# Substitutions in an antibody Fv designed against the phosphocarrier protein HPr

The binder covered an exposed strand of the phosphocarrier protein HPr from Anaerolineaceae, together with the loop that follows it, a neighbouring strand and the end of the C-terminal helix. This surface offered both backbone groups for hydrogen bonding and side chains for packing.

Target sequence: MKELNIYLNNQSGLHARPAKNFVNFVKEYSSDIAVLHGGKKANGKSLISILTLGVESGSTIKIEITGEDEEAAFSSLKESIEKGLLGE

Starting Fv: VH: EVQLVQSGAEVKKPGESLKISCRGSGYSFTSNTVGWVRQMPGKGLEWMGIIKLNFGDTRYSPSFQGQVTISADKSINTAYLQWSSLKASDTAMYYCARSSHIQVGPGALYEYWGQGTLVTVSS VL: DIQMTQSPSSLSASVGDRVTITCRASQSIGKALNWYQQKPGKTPKLLIYAASTLQSGVPSRFSGSGSGTDFTLTISSLQPEDFATYYCQQVYGNSPVSFGQGTKVEIK

Predicted structure:
Amino acid sequence: MKELNIYLNNQSGLHARPAKNFVNFVKEYSSDIAVLHGGKKANGKSLISILTLGVESGSTIKIEITGEDEEAAFSSLKESIEKGLLGE
Amino acid sequence: EVQLVQSGAEVKKPGESLKISCRGSGYSFTSNTVGWVRQMPGKGLEWMGIIKLNFGDTRYSPSFQGQVTISADKSINTAYLQWSSLKASDTAMYYCARSSHIQVGPGALYEYWGQGTLVTVSS
Amino acid sequence: DIQMTQSPSSLSASVGDRVTITCRASQSIGKALNWYQQKPGKTPKLLIYAASTLQSGVPSRFSGSGSGTDFTLTISSLQPEDFATYYCQQVYGNSPVSFGQGTKVEIK
Repeated sequence: MKELNIYLNNQSGLHARPAKNFVNFVKEYSSDIAVLHGGKKANGKSLISILTLGVESGSTIKIEITGEDEEAAFSSLKESIEKGLLGE
Repeated sequence: EVQLVQSGAEVKKPGESLKISCRGSGYSFTSNTVGWVRQMPGKGLEWMGIIKLNFGDTRYSPSFQGQVTISADKSINTAYLQWSSLKASDTAMYYCARSSHIQVGPGALYEYWGQGTLVTVSS
Repeated sequence: DIQMTQSPSSLSASVGDRVTITCRASQSIGKALNWYQQKPGKTPKLLIYAASTLQSGVPSRFSGSGSGTDFTLTISSLQPEDFATYYCQQVYGNSPVSFGQGTKVEIK
């Protein structure tokens, strides 16, 4: 299992377009993707699950990545977030 | 244990060049962003800019754009802050800082701070 | 760019007092606000992030509140080691980072 800790300081948090971009990105990987916020856990490949978390701008989230391609998913997701996957 | 060790204090004259360093140890490369913060004598904290160690990408505060250069050597987990020509007004404490979190913009949660490098520029 | 204004710039207080420091952003920043403490001659220390989340190892007498433009740092019962300068920091979106000008808390 690989973990990413994100300080989600973008303008929209994890709503609308950032949420859609995230889901579309992680769906390409076979690994299970979980997003944790405020003691709640969401399926990272489900847009509705992500939106239900209610992640606002300035919040922290943890992403757990588990599976055969977890190293590739971890590295690619980390780089993509750093380059603006979740917007500004 | 995460540590940020900065290069030692500097005493310089106006017009001289200077490059100071911030070396990290004891952490994973989950967060690759190093920020630089200036504190002039008796004054508050000023954000100068950041560098992403893996990519070399920099972002500067508008107040410092063109005034300093931020660079890095990721092979030794080190960030640099440099001046081509120091001014007396550059006299200050300079901190580097890092986060254990990945950030979406230039902003960072500065959980770890170097000890500071005192730069004194006087005639 | 986002300007951060702290109030007051300084205050005098006694051990045991409740201390309140405010920080106002020039535009909405959601919860993208952190608080730092700096004792004389020392490096800054993170106290609170995401407006209200207490950093590990920080005493529970410290708390943060607010969202949008108005934020508050509260020390419920001031201790001798809390005499320091406090800074807010906004980290919103793609905007350049900025700190408030600081609030110096002095012994009365």

All structures and effects described here came from computational prediction, and none was measured. Residues are numbered sequentially along each chain, not by an antibody scheme. Binder residues are labelled VH or VL, and unlabelled residues belong to HPr. Each variant was built on the best design so far and compared with it.

## VL V97T

VL V97, in CDR-L3, made no lasting contact with HPr. Incorporating VL V97T was not predicted to alter affinity, and it was not kept. The threonine also stayed clear of the target, which probably explained the result.

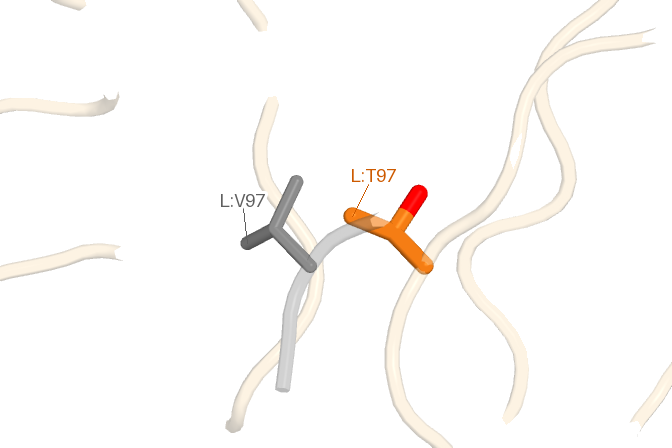
VL V97T, with the old side chain gray and the new one orange; target residues, otherwise blue, are too distant to be drawn. Throughout, dashed lines are the polar contacts of just the one model drawn; a bond that most other predictions lack is treated as absent in the text.

## VH F55N

VH F55, in CDR-H2, rested against E82 and K83 of the target helix. The VH F55N change seemed to do nothing to predicted binding and was set aside. Asparagine lost the helix contacts, while VH V104 gained backbone hydrogen bonds with N9 and N10, perhaps in compensation.

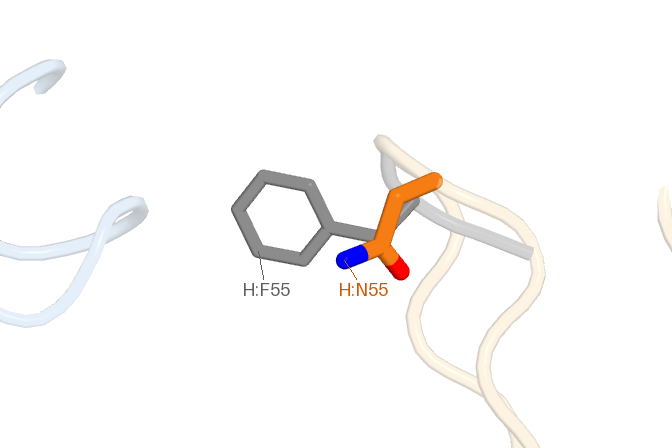
VH F55N, with the old binder superimposed on the new pose and no target residue near enough to draw.

## VL Y49Q

The framework residue VL Y49 lay against T60. Carrying VL Y49Q, the binder was essentially unchanged in modelled binding, so the starting design stood. Glutamine only grazed G58 and T60. Contacts from VL to Y7 were lost, but new VH hydrogen bonds with N9, N10 and E82 may have offset them.

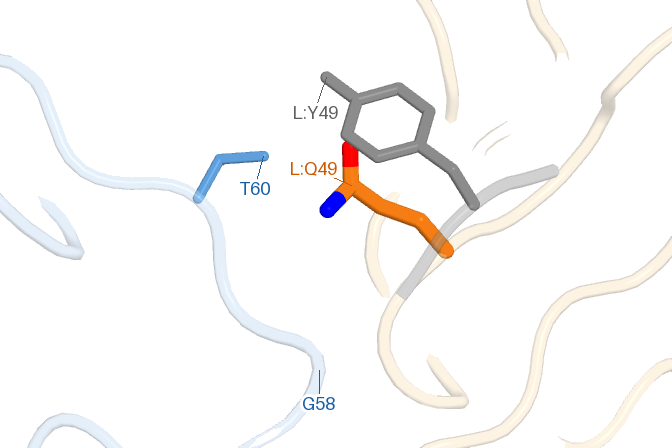
VL Y49Q beside target G58 and T60.

## VL Y92F

VL Y92, in CDR-L3, brushed N9, Q11 and S57. According to the prediction, VL Y92F probably improved binding, and this variant became the best design so far. Phenylalanine settled against Q11, and further packing appeared between VH I102 and I81, VH V104 and N9, and VL K31 and G58. Removing the hydroxyl may have let the ring sit at the interface without the cost of desolvating a polar group.

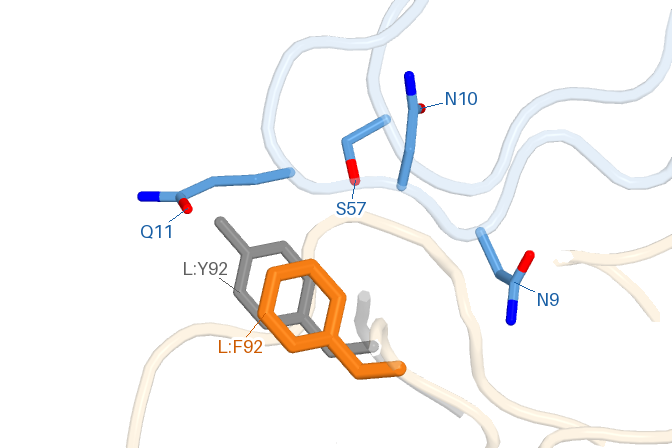
VL Y92F with target N9, N10, Q11 and S57.

## VH L109P

VH L109, in CDR-H3, leaned on Y7. Incorporating VH L109P was predicted to reduce affinity, and leucine was retained. Proline still met Y7, but VH residues 102 to 104 lost packing with I81, Y7 and N9, despite gains elsewhere. Its constrained backbone may have disturbed the loop.

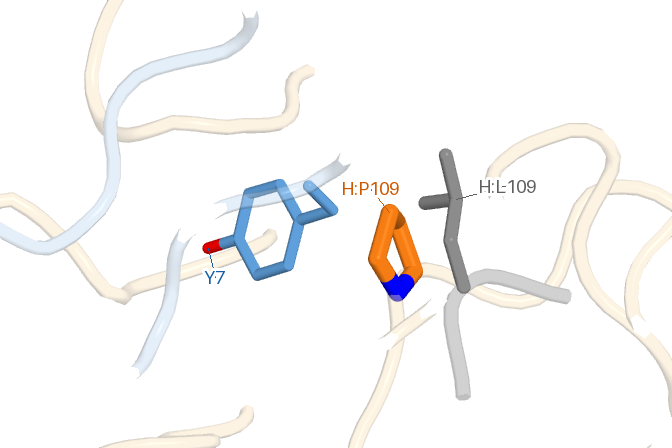
VH L109P next to target Y7.

## VH H101Q and VH I102Y

In CDR-H3, VH H101 touched N5 and Y7, while VH I102 formed backbone hydrogen bonds with both and packed against I6, K78 and I81. The combined VH H101Q and VH I102Y change seemed to hurt predicted binding severely and was discarded. The binder could not be placed reliably on HPr. Tyrosine may have been too bulky between strand and helix, although neither substitution was tested alone.

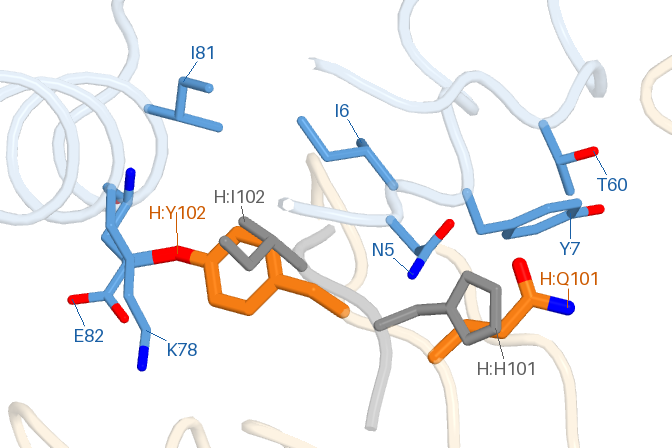
VH H101Q and VH I102Y with target N5, I6, Y7, T60, K78, I81 and E82.

## VH H101L

VH H101 lay across N5 and Y7 on the exposed strand. Carrying VH H101L, the binder roughly matched the best design so far in computed binding, and histidine stayed. Leucine touched the same residues, suggesting that the polar ring of histidine was not essential.

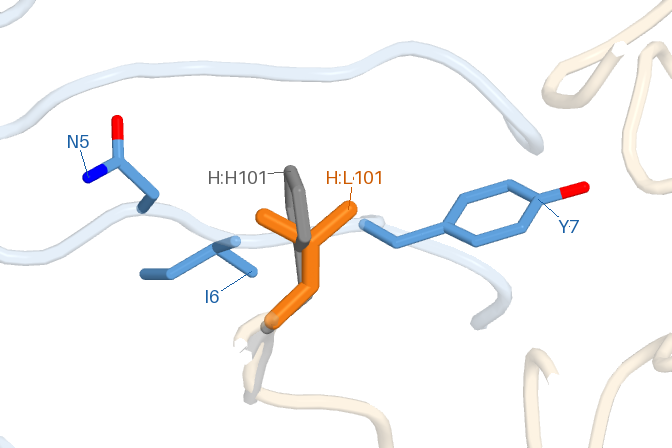
VH H101L against target N5, I6 and Y7.

## VL V91Q

VL V91, in CDR-L3, contacted Y7 and hydrogen bonded through its backbone to N9. As modelled, VL V91Q probably impaired binding, and it was dropped. Glutamine kept both interactions and added packing with N9, but VH Q103 and VH V104 lost packing with Y7 and N9, respectively. The longer, polar side chain may have crowded CDR-H3.

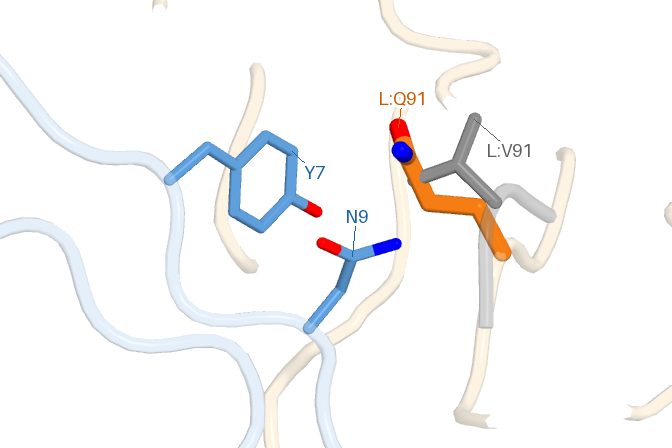
VL V91Q beside target Y7 and N9.

## VH H101A and VH I102P

VH H101 covered N5 and Y7, and VH I102 paired with their backbone while reaching I6, K78 and I81. Incorporating VH H101A and VH I102P was predicted to reduce affinity sharply, and neither was kept. No dependable binding arrangement emerged. Proline lacks the amide hydrogen needed for full strand pairing, a plausible cause, though the shortening to alanine could also have contributed.

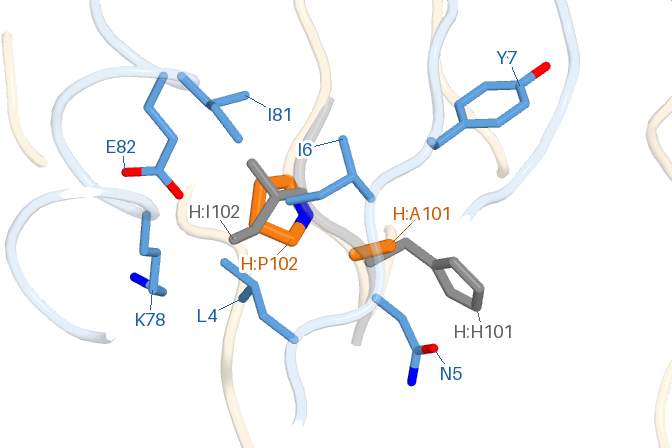
VH H101A and VH I102P with target L4 to Y7, K78, I81 and E82.

## VH L109F

The aliphatic side chain of VH L109 rested on Y7. The VH L109F change seemed to help predicted binding and was carried forward. Phenylalanine kept that contact, and VH V104 gained a backbone hydrogen bond with Y7 and packing with L8, although some other CDR-H3 contacts were lost. An aromatic partner for Y7 may have seated the loop better along the strand.

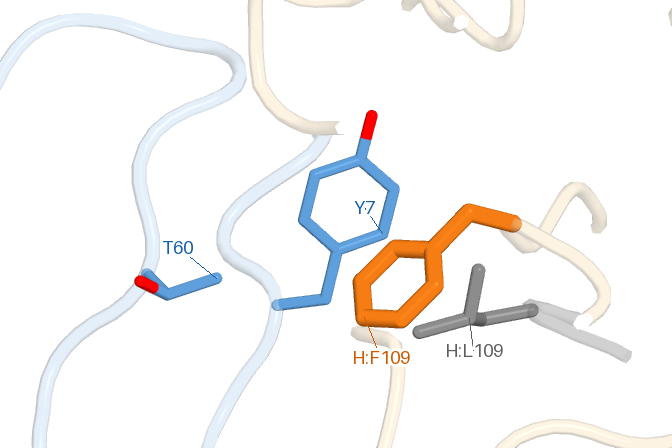
VH L109F with target Y7 and T60.

## VH H101F and VL V91A

VH H101 now touched N5, I6 and T60, while VL V91 met Y7 and bonded through its backbone to N9. Carrying VH H101F and VL V91A, the binder was improved in modelled binding and became the best design so far. Both new residues preserved these contacts, and VH F109 additionally reached T60. A larger nonpolar ring on the strand, more room beside Y7, or both could have been responsible.

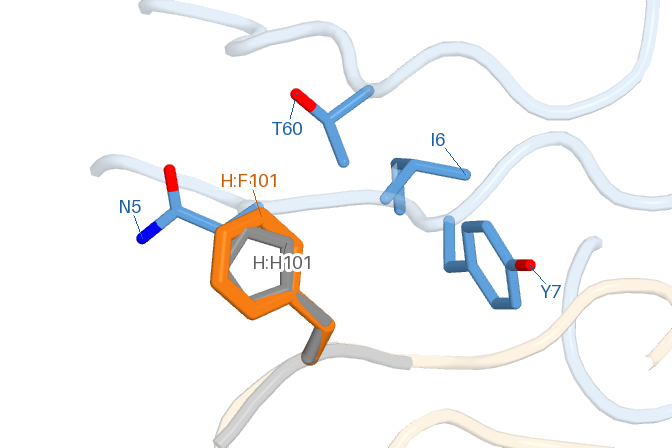
VH H101F against target N5, I6, Y7 and T60.

## VH F109D and VL G93I

VH F109 packed against Y7 and T60, and VL G93, in CDR-L3, shared a backbone hydrogen bond with N9. Together, VH F109D and VL G93I probably impaired binding greatly, judging by the prediction, and were rejected. Aspartate retained only Y7. Isoleucine kept the hydrogen bond and pressed against N9, N10 and E88, while VH V104 lost its backbone bond with Y7 and packing with L8 and L86. Either charge beside Y7 or bulk in place of glycine might have displaced CDR-H3.

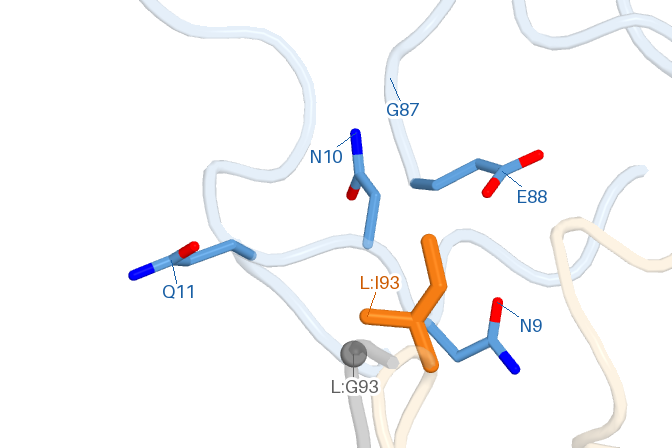
VL G93I with target N9, N10, Q11, G87 and E88.

## VH I102D

VH I102 paired with the backbone of N5 and Y7, with its side chain against I6 and K78. Incorporating VH I102D was predicted to reduce affinity, so isoleucine remained. Aspartate preserved the pairing and formed a salt bridge with K78, but sat near the negatively charged E82, and VH K52 and VH F55 lost their helix contacts. Repulsion and lost hydrophobic packing probably outweighed the salt bridge.

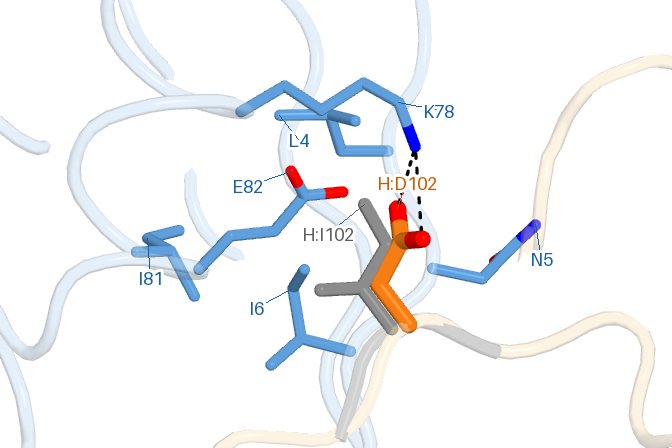
VH I102D among target L4, N5, I6, K78, I81 and E82.

## VL K31H

VL K31, in CDR-L1, touched E56 and G58, with a salt bridge to E56 and a backbone hydrogen bond with S57. The VL K31H change seemed to leave computed binding about the same and was not adopted. Histidine exchanged the salt bridge for another hydrogen bond to the S57 backbone, apparently an even trade.

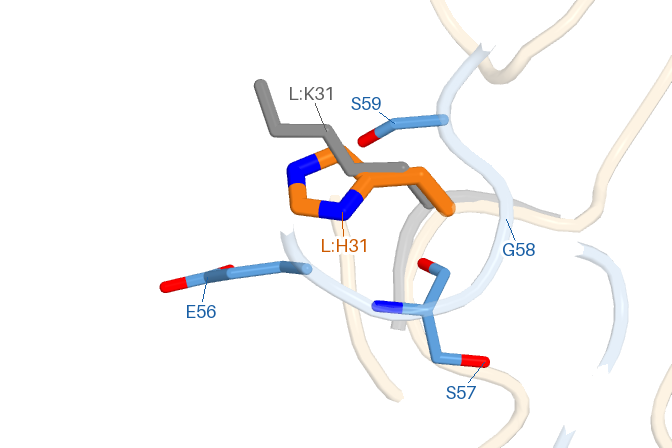
VL K31H beside target E56, S57, G58 and S59.

## VL A91D

VL A91 sat against Y7, its backbone bonded to N9. Carrying VL A91D, the binder was impaired in predicted binding relative to the best design so far, which kept alanine. Aspartate retained these contacts and added a hydrogen bond to Y7, but VH F109 lost T60. The new bond probably did not repay the cost of confining a charge there.

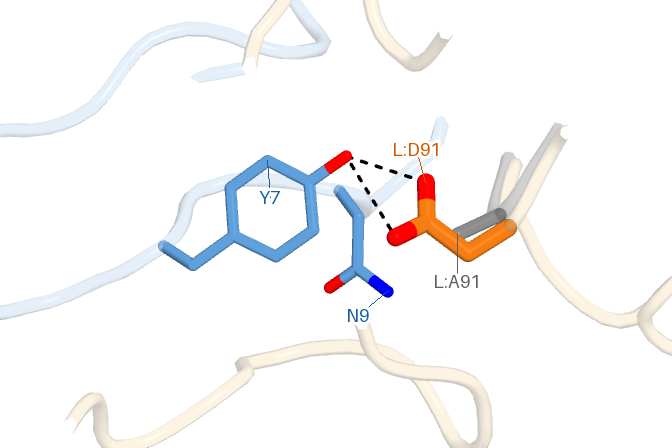
VL A91D next to target Y7 and N9.

## VH F101S and VL A50N

VH F101 covered N5, I6 and T60, whereas VL A50, in CDR-L2, only skimmed G58, S59 and T60. In the modelled complex, VH F101S with VL A50N probably weakened binding a great deal, and the pair was discarded. Serine touched N5, I6 and Y7 but not T60, and asparagine hydrogen bonded to the G58 backbone. Losing nonpolar cover over the strand was a plausible cause, but the effect of the asparagine could not be separated.

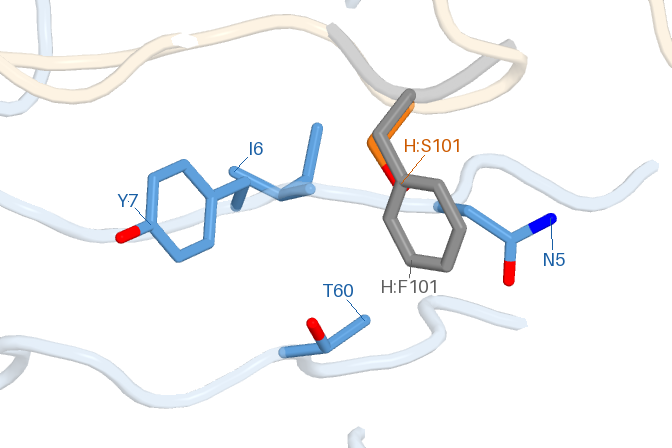
VH F101S with target N5, I6, Y7 and T60.

## VL I29V and VL F92Y

VL I29, in CDR-L1, made marginal contact with S57, and VL F92 rested on Q11. Incorporating VL I29V and VL F92Y was expected to reduce affinity, and both were left out. Valine had no persistent target contact, tyrosine still met Q11, and VL K31 lost packing with E56. The result agreed with the earlier preference for phenylalanine, although contact with Q11 did not explain it and the valine may have contributed.

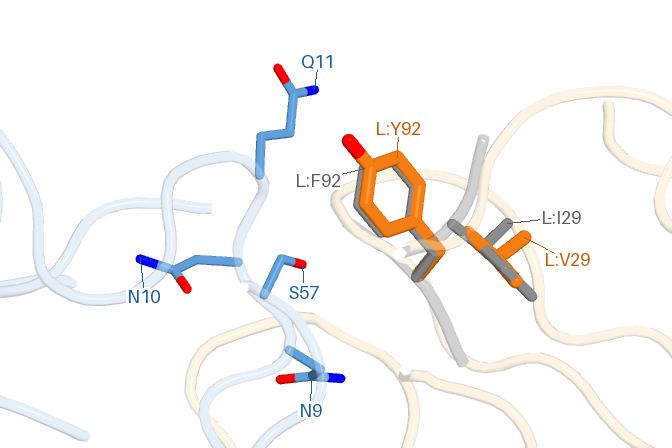
VL I29V and VL F92Y with target N9, N10, Q11 and S57.

## The design with VH H101F, VH L109F, VL V91A and VL Y92F

The best design overall carried these four substitutions. Its interface was modelled with confidence, and its predicted binding was far better than that of the starting Fv.

Final Fv: VH: EVQLVQSGAEVKKPGESLKISCRGSGYSFTSNTVGWVRQMPGKGLEWMGIIKLNFGDTRYSPSFQGQVTISADKSINTAYLQWSSLKASDTAMYYCARSSFIQVGPGAFYEYWGQGTLVTVSS VL: DIQMTQSPSSLSASVGDRVTITCRASQSIGKALNWYQQKPGKTPKLLIYAASTLQSGVPSRFSGSGSGTDFTLTISSLQPEDFATYYCQQAFGNSPVSFGQGTKVEIK

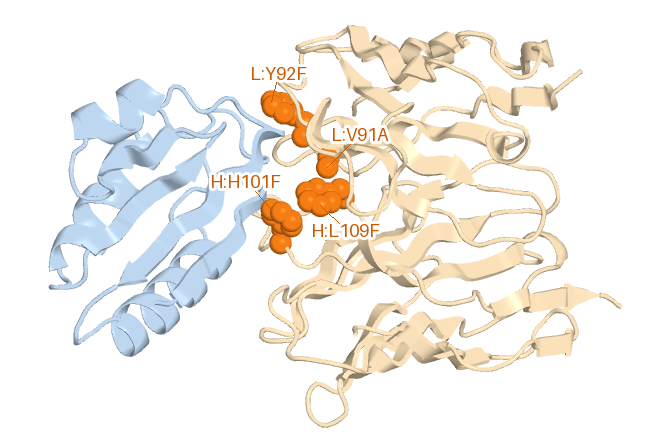
The whole final complex, with HPr pale blue, the binder pale orange and the side chains that differ from the start as orange spheres.

The predictions favored a binder that paired its backbone with the exposed HPr strand and following loop: VH I102 with N5 and Y7, VH V104 with Y7, and VL G93 with N9. Around these bonds they favored nonpolar side chains, namely isoleucine at VH 102 between strand and helix, phenylalanine at VH 109 against Y7 and T60, and phenylalanine at VL 92 beside Q11. Phenylalanine at VH 101 and a small alanine at VL 91 were favored as a pair. VH 55, VL 31 and VL 49 each tolerated the one replacement tried.

The predictions argued against aspartate at VH 102, glutamine or aspartate at VL 91, and proline at VH 109. The largest losses came from double substitutions that placed tyrosine or proline at VH 102, serine at VH 101, or aspartate at VH 109, although individual blame remained uncertain. On this surface, preserving strand pairing and close nonpolar packing around Y7 was favored over trading them for an extra side-chain hydrogen bond or salt bridge.